Designing a nanobody against a streptococcal RNA methyltransferase

The target is a ribosomal RNA small subunit methyltransferase from Streptococcus, possibly just one domain of it.

Target sequence: MVDYGSQVLLNSLEFNQGETLLDLGCGYGPLGISLAKVQGIKPTMVDINNRAIDLAKQNANKNGVDADIYQSNIYEKVTGTFDHVISNPPIRAGKQVVHAIISESINYLNVGGDLTIVIQKNKVPQVQKRKWKKFSEMLRF

Its site includes a helical stretch bearing Lys95, Gln96, Val98, His99, Ile102 and Ser103. Strands contribute Ile119, Glu137, Leu139 and Phe141, and a loop supplies Lys121.

Starting nanobody: QVQLVETGGGLVQPGGSLRLSCTASGFIDDGDILTWYRQAPGKQRELVAVILSDGSYENYTDSVRGRFTISRDNTKNMVYLQMNSLKPEDTAVYYCNVLLTDSWGQGTQVTVSS

Modelled complex:
């Protein structure tokens, strides 16, 4: 099941078929794999967590997706440049991780490429019915 | 908790300039990500500019690139937006924000009109 932040990205993003994509912090692959299936994006998918990478590889194989999937701490092991970098970092990743994603991105984007980050917010909007709601903000650079 | 106060808005003719200021009552350190947003009536709030507090990166939405400049003074906990060559479509309430906080000020109205 694709989480809420990944759903926001999937619903908002359009890419040309064959463009290159880096899915930074890919988890089990919901975003990169879905985009490859639906829009023809060829993903590179990285995450710091080896269990997540193992699952992402299994899911890519199950879905017939051709992808480069490997462990990396943010950009540490990433080589080359991409038309698009996307990330849906977990809220607990903190500002240092988000800062690094943004500040280093210029080194991994092709000319005219973009970075898209979904930032989850845990604060409840002012609600008179006392409902708790998460919301996300999509930032495109 | 960060408290934000935006100032410097006003009424200006097309082609004019304004400098917006934002006072953040909390801490701004080198790891912070500082932003300006704007919201026109009936529209969603949109990102206008971003700057990393350590000076390593800044960027702008396409509609303002080359006309607006974001800057900051970490020692004063201030964020600025210099807006030049203003157009009627820049009319909005402008908000600063420290990314990953959910604190918003009242904003400052910018109106570009003959």
């Amino acid at each position: 099941m694709v989480d809420y932040g990944s759903q926001v990205l999937l619903n908002s993003l359009e890419f040309n078929q064959g463009e290159t994509l880096l899915d930074l912090g890919c988890g089990y692959g919901p975003l990169g794999i879905s985009l490859a299936k639906v829009q023809g994006i060829k993903p590179t998918m990285v995450d710091i967590n080896n269990r997540a990478i193992d699952l992402a590889k299994q899911n890519a194989n199950k879905n017939g997706v051709d992808a480069d999937i490997y462990q990396s701490n943010i950009y540490e092991k990433v080589t080359g440049t991409f038309d698009h970098v996307i990330s849906n970092p977990p809220i607990r990743a903190g500002k240092q991780v988000v800062h690094a994603i943004i500040s280093e991105s210029i080194n991994y984007l092709n000319v005219g490429g973009d970075l898209t980050i979904v930032i989850q917010k845990n604060k409840v909007p002012q609600v008179q019915k006392r409902k708790w709601k998460k919301f996300s903000e999509m930032l495109r650079f | 908790q960060v408290q934000l106060v935006e100032t410097g808005g006003g009424l200006v003719q097309p082609g004019g300039s304004l400098r917006l200021s934002c006072t953040a009552s909390g801490f701004i350190d080198d790891g912070d990500i500082l932003t300006w947003y704007r919201q026109a009536p009936g529209k969603q709030r949109e990102l206008v500019a971003v700057i990393l507090s350590d000076g390593s990166y800044e960027n702008y939405t396409d509609s303002v690139r080359g006309r607006f400049t974001i800057s900051r003074d970490n020692t004063k906990n201030m964020v600025y937006l210099q807006m030049n060559s203003l157009k009627p479509e820049d009319t909005a309430v402008y908000y600063c924000n420290v990314l990953l906080t959910d604190s918003w000020g009242q904003g400052t109205q910018v109106t570009v009109s003959s």

Numbering runs sequentially along each chain, without an antibody scheme. All structures and binding outcomes here are predicted by a model, not measured. Each step mutates the baseline, the best nanobody so far, and is compared with it.

Step 1. Leu100Tyr replaces a CDR3 leucine that rests against the target's Gly94, Lys95, Val98 and Ile119. The variant comes out behind in the prediction and is dropped. It has no reliable binding pose, perhaps because the larger, stiffer ring fits poorly among its present neighbours.

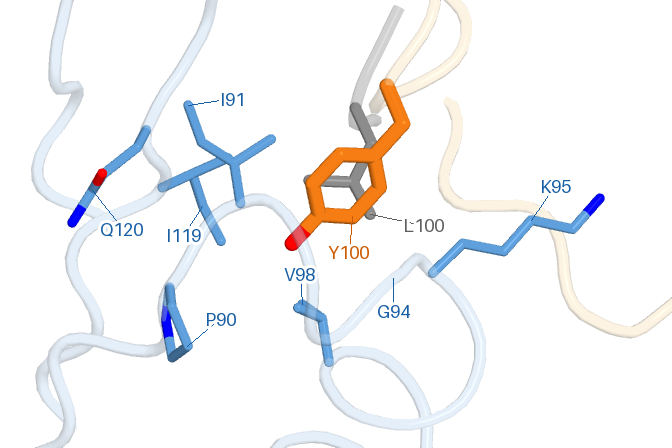
Leu100Tyr near the target's Lys95, Val98 and Ile119, with the old side chain gray, the new one orange and target residues blue. Each close-up shows one of several predicted models, with close polar atoms joined by dashes; the text follows the consensus of the predictions, so the two can differ.

Step 2. Asn59Phe, Leu99Phe and Thr101Arg come together. Asn59 in CDR2 grazes the target's Phe141; in CDR3, Leu99 lies against target Leu139 and Thr101 has no lasting contact. The prediction puts the trio far behind. No dependable pose emerges, and blame cannot be assigned to one mutation.

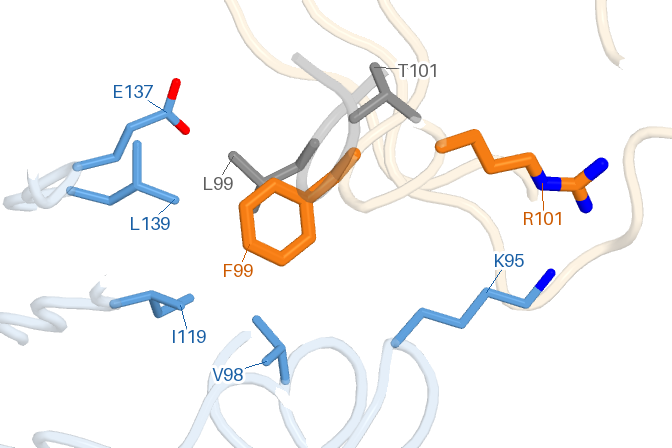
Leu99Phe and Thr101Arg, with target Val98, Ile119 and Leu139.

Step 3. Leu99Phe alone changes the residue lying against target Leu139. It comes out about level, so the baseline stays. The ring meets target Val98 and Ile119 instead, while binder Ile33 loses target His99 and binder Leu100 loses target Val98. Gains and losses seem to cancel.

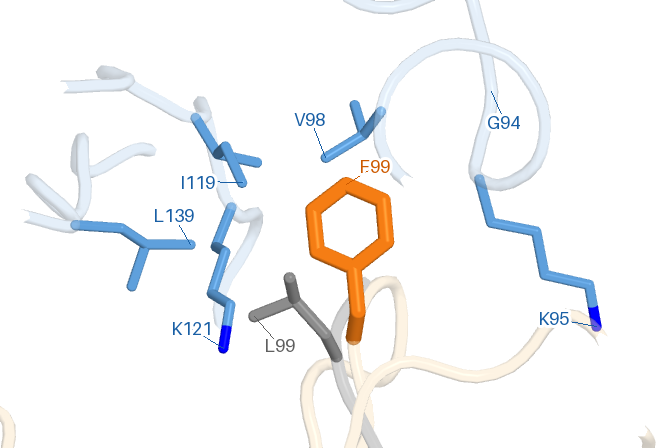
Leu99Phe among target Val98, Ile119 and Leu139.

Step 4. Asp54Leu replaces a CDR2 aspartate that hydrogen-bonds to target His99. This falls far behind in the prediction, with no convincing pose. Leucine's side chain cannot accept a hydrogen bond, a likely reason.

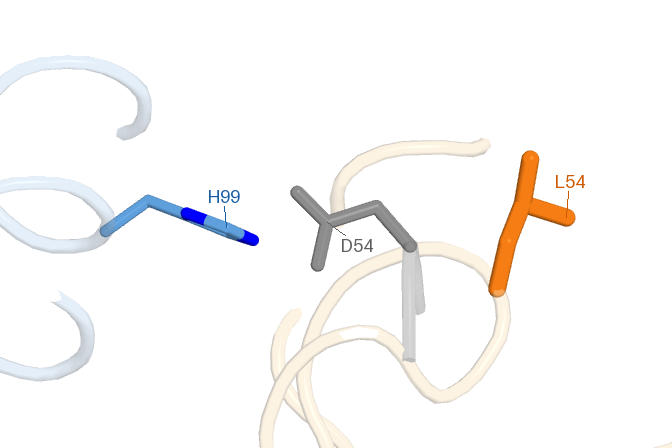
Asp54Leu beside target His99.

Step 5. Next come Asp32Trp, Leu52His and Asn97Gln. Asp32 in CDR1 forms a salt bridge with target Lys95, Leu52 in CDR2 sits against target His99, Ile102 and Ser103, and Asn97 in CDR3 brushes target Lys121. The set comes out far behind, its pose uncertain. Losing a charge pair or making a hydrophobic contact polar could each contribute.

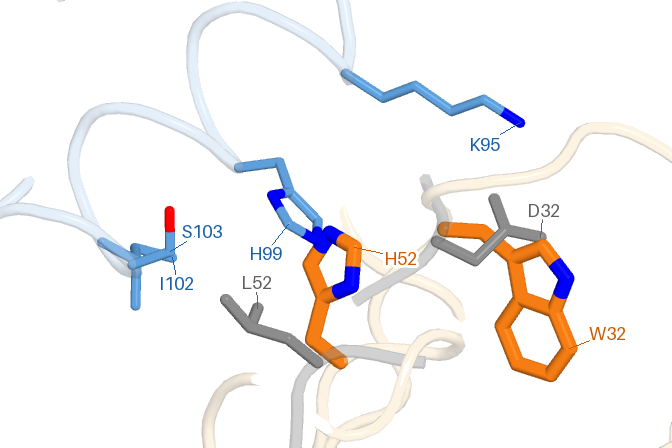
Leu52His and Asp32Trp laid onto the earlier design's pose, with target Lys95, His99 and Ile102.

Step 6. Asp32Ser, Leu52Phe and Asp102Gly alter the same salt bridge and helix contact, plus a CDR3 aspartate that skims target Lys121 and Lys123. Again the variant is far behind in the prediction, without a settled pose. Steps 5 and 6 both replace binder Asp32 and Leu52, so their effects remain entangled.

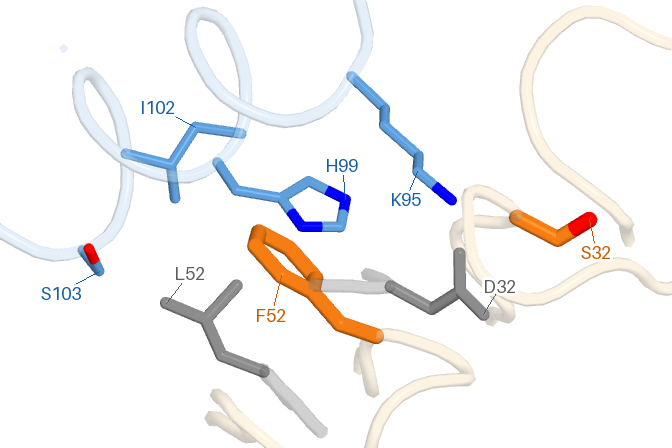
Leu52Phe and Asp32Ser, with target Lys95, His99 and Ile102.

Step 7. Ser56Asn changes a CDR2 serine in faint contact with target His99 and Ser103. It comes out far behind, and the model cannot place it confidently. Such light contacts do not explain so large a loss.

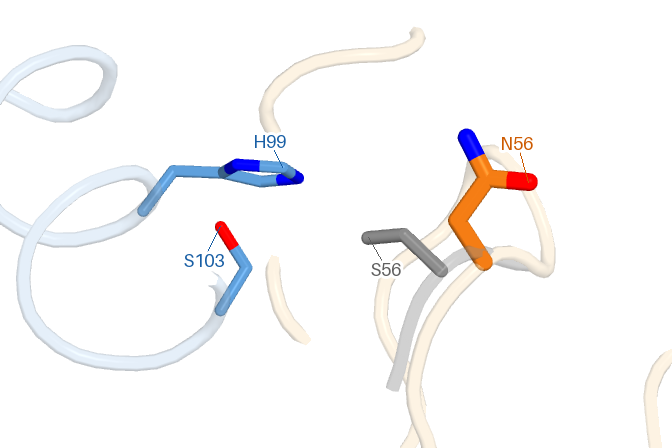
Ser56Asn near target His99 and Ser103.

Step 8. Asp29Glu, Asp30Pro and Gly31Ser rewrite part of CDR1. Asp29 makes a salt bridge with target Lys95, Asp30 grazes target His99, and Gly31 grazes both. The prediction places this variant behind, with no reliable pose. The charge at binder position 29 survives, so altered reach or loop shape may be responsible.

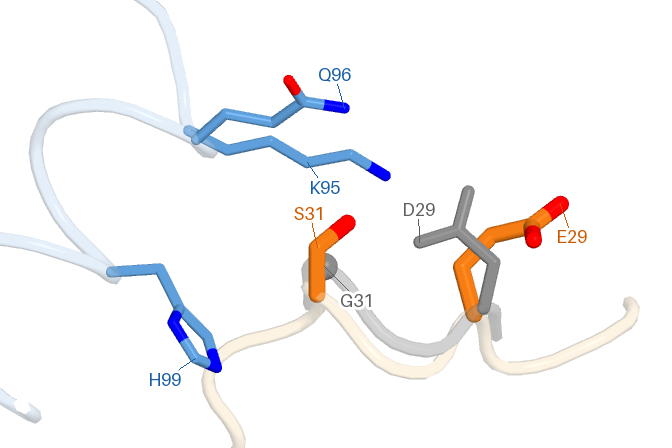
Gly31Ser and Asp29Glu, with target Lys95, Gln96 and His99.

Step 9. Asp30Asn, Ser56Lys and Asp102Gly change three peripheral residues: the first two brush target His99, Ser56 also target Ser103, and the third target Lys121 and Lys123. Together they land far behind, leaving the pose unresolved. Removing two acids and adding a lysine may suit this lysine-bearing surface poorly.

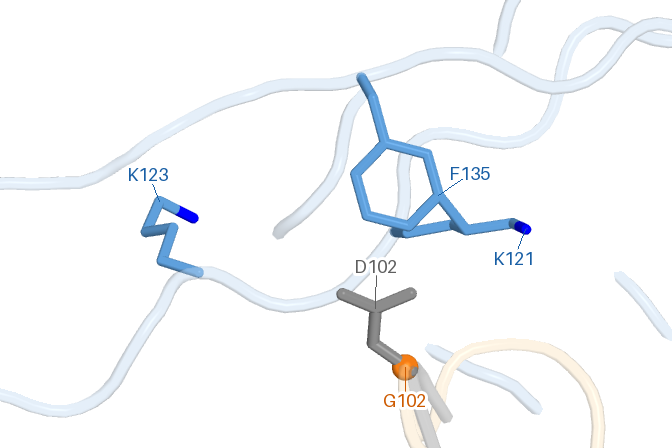
Asp102Gly near target Lys121 and Lys123.

Step 10. Gly31Tyr joins Leu99Phe and Leu100Tyr. Gly31 only skims target Lys95 and His99, Leu99 lies against target Leu139, and Leu100 meets target Gly94, Lys95, Val98 and Ile119. The combination comes out ahead in the prediction, and all three mutations enter the baseline. Binder Tyr31 covers target Lys95, Gln96 and His99; Phe99 spans target Ile119, Lys121, Glu137 and Leu139; and Tyr100 rests on target Lys95 and Ile119. Binder Asp54 also settles against target His99, while binder Ile33 and Tyr37 lose some packing. Aromatic rings suit both hydrophobic side chains and lysine's long carbon stem, which may explain the gain. Neither CDR3 mutation helps alone, and Gly31Tyr is not tested alone, so credit belongs to the set.

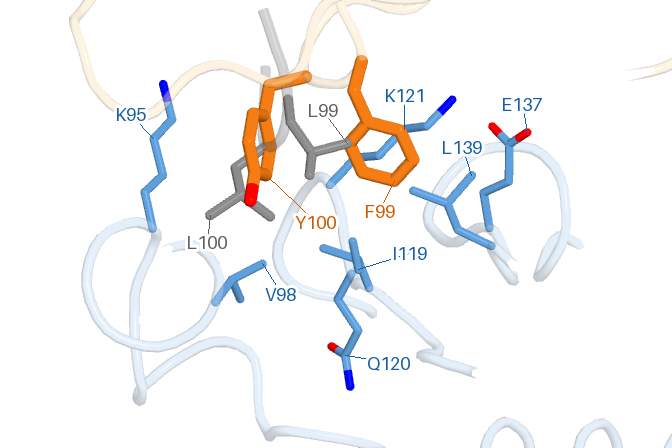
Leu100Tyr and Leu99Phe against target Lys95, Ile119, Lys121, Glu137 and Leu139.

Step 11. Asp29Trp, Tyr31Trp and Phe99Tyr alter a salt bridge to target Lys95 and the rings lying on target Gln96 and Leu139 and their neighbours. The result is far behind, with no trustworthy pose. Lost charge or excess bulk could be the cause.

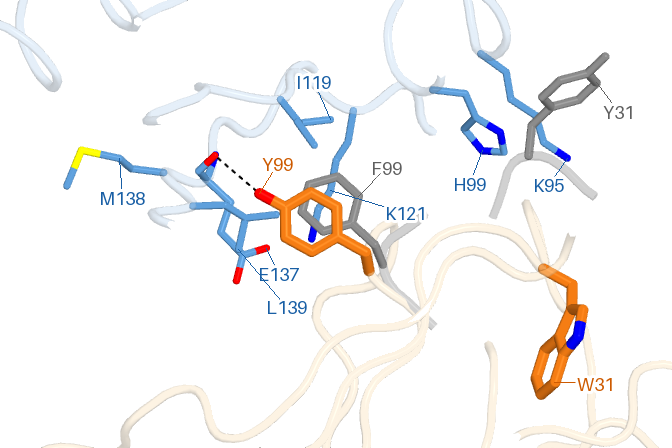
Phe99Tyr and Tyr31Trp, with target Lys95, His99, Ile119 and Leu139.

Step 12. Val50Met lengthens a CDR2 side chain that touches target Phe141. In the prediction it comes out ahead, becoming the new baseline. Methionine keeps the same partner, so the contacts alone do not explain the gain; its flexible, sulfur-containing chain may fit the ring more closely.

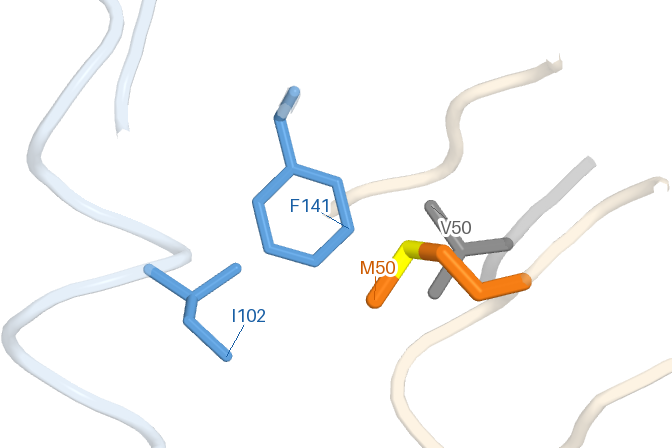
Val50Met near target Phe141 and Ile102.

Step 13. Asp54Leu is now made on this baseline, where the aspartate both hydrogen-bonds to and presses against target His99. It comes out behind. Leucine scarcely reaches the histidine, and a new hydrogen bond from binder Asn59 to the backbone of target Arg140 does not compensate. As in step 4, the polar contact appears to matter.

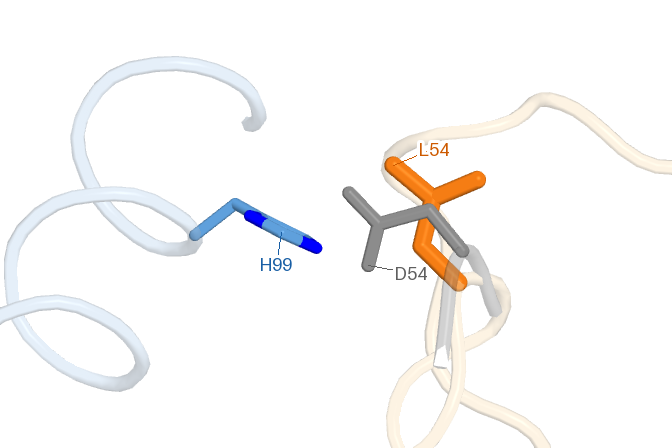
Asp54Leu and target His99.

Step 14. Tyr57Phe removes the hydroxyl from a CDR2 ring lying on target Ile102, Ser103 and Phe141. The prediction is essentially unchanged, and tyrosine stays. All three contacts persist, and binder Ser56 gains a hydrogen bond to target His99. The ring itself probably does the work.

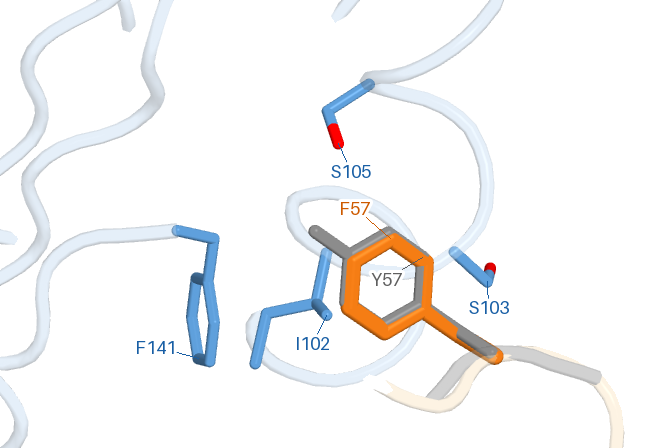
Tyr57Phe against target Ile102, Ser103 and Phe141.

Step 15. Leu52Met replaces the leucine seated on target His99, Ile102 and Ser103. This variant comes out behind. Methionine keeps the first two but loses Ser103, although binder Ser56 again bonds to target His99. Leucine's branched shape may fit the helix better, consistent with steps 5 and 6.

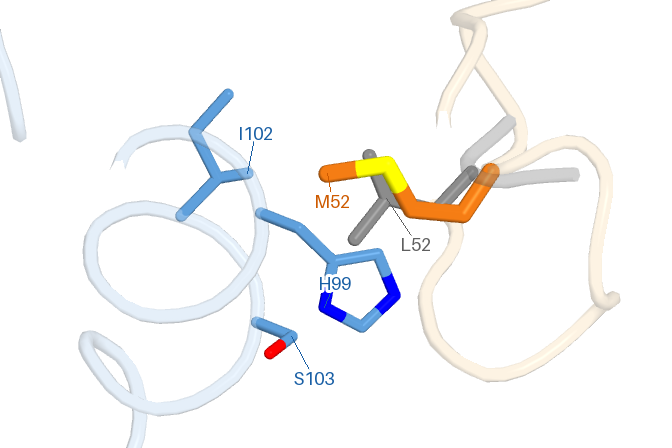
Leu52Met beside target His99, Ile102 and Ser103.

Step 16. Ser56Thr adds a methyl group to the serine that brushes target His99 and Ser103. It draws about level in the prediction and is not kept. Threonine hydrogen-bonds to target His99 without evident benefit. Given steps 7 and 9, a small hydroxyl side chain may be what this position tolerates.

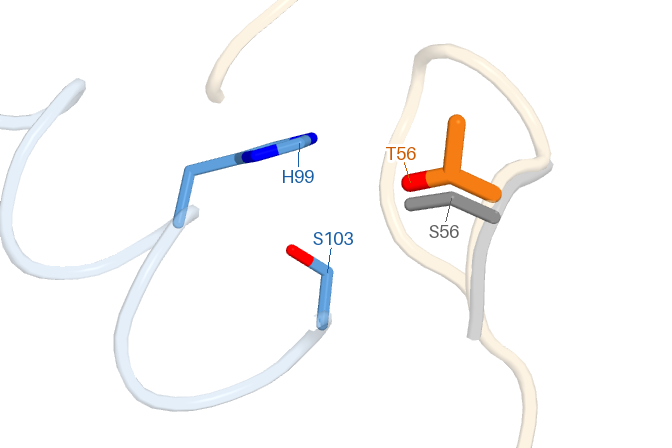
Ser56Thr near target His99 and Ser103.

Step 17. Asp29Gly, Tyr57Phe and Asp102Tyr change, respectively, a salt bridge to target Lys95, the ring on target Ile102, Ser103 and Phe141, and a residue now grazing target Lys134. The trio comes out far behind. Binder Gly29 holds no contact and Phe57 loses target Ser103, while binder Tyr102 lies along target Lys121, Asn122 and Lys123 and hydrogen-bonds to the Lys121 backbone. Since Tyr57Phe alone is neutral, the loss of one or both acids is the likelier cause.

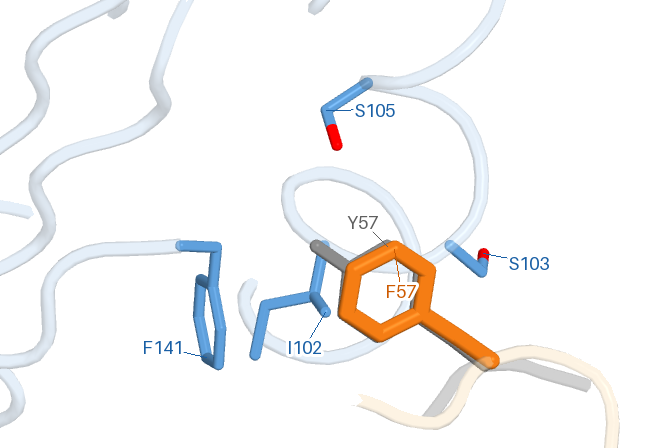
Tyr57Phe, with target Ile102, Ser103 and Phe141.

The best design is the step 12 baseline, carrying Gly31Tyr, Val50Met, Leu99Phe and Leu100Tyr. It comes out far ahead of the start in the prediction, with a confidently modelled interface.

Final nanobody: QVQLVETGGGLVQPGGSLRLSCTASGFIDDYDILTWYRQAPGKQRELVAMILSDGSYENYTDSVRGRFTISRDNTKNMVYLQMNSLKPEDTAVYYCNVFYTDSWGQGTQVTVSS

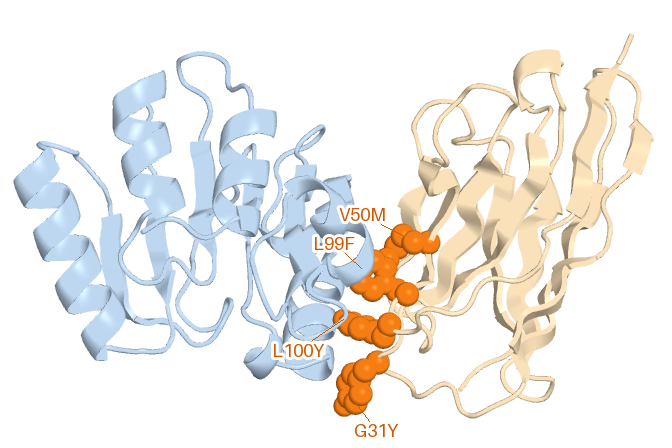
The final complex, with the target pale blue, the binder pale orange and side chains that differ from the start as orange spheres.

What does this target want? Around its Lys95, the predictions favor aspartates at binder positions 29 and 32, though neither is tested alone. They favor Tyr31, Phe99 and Tyr100 as a set, covering the target's helix and strands. In CDR2 they favor Met50 against target Phe141, Leu52 on the helix, Asp54 bonded to target His99, serine or threonine at 56, and an aromatic ring at 57. Framework Tyr37 hydrogen-bonds to target Glu137 and is never varied.

The predictions disfavor leucine at binder position 54, methionine at 52, asparagine at 56 and tyrosine at 100 on its own. Every variant that removes a binder aspartate comes out behind, so avoid trading those acids for bulk or extra contacts.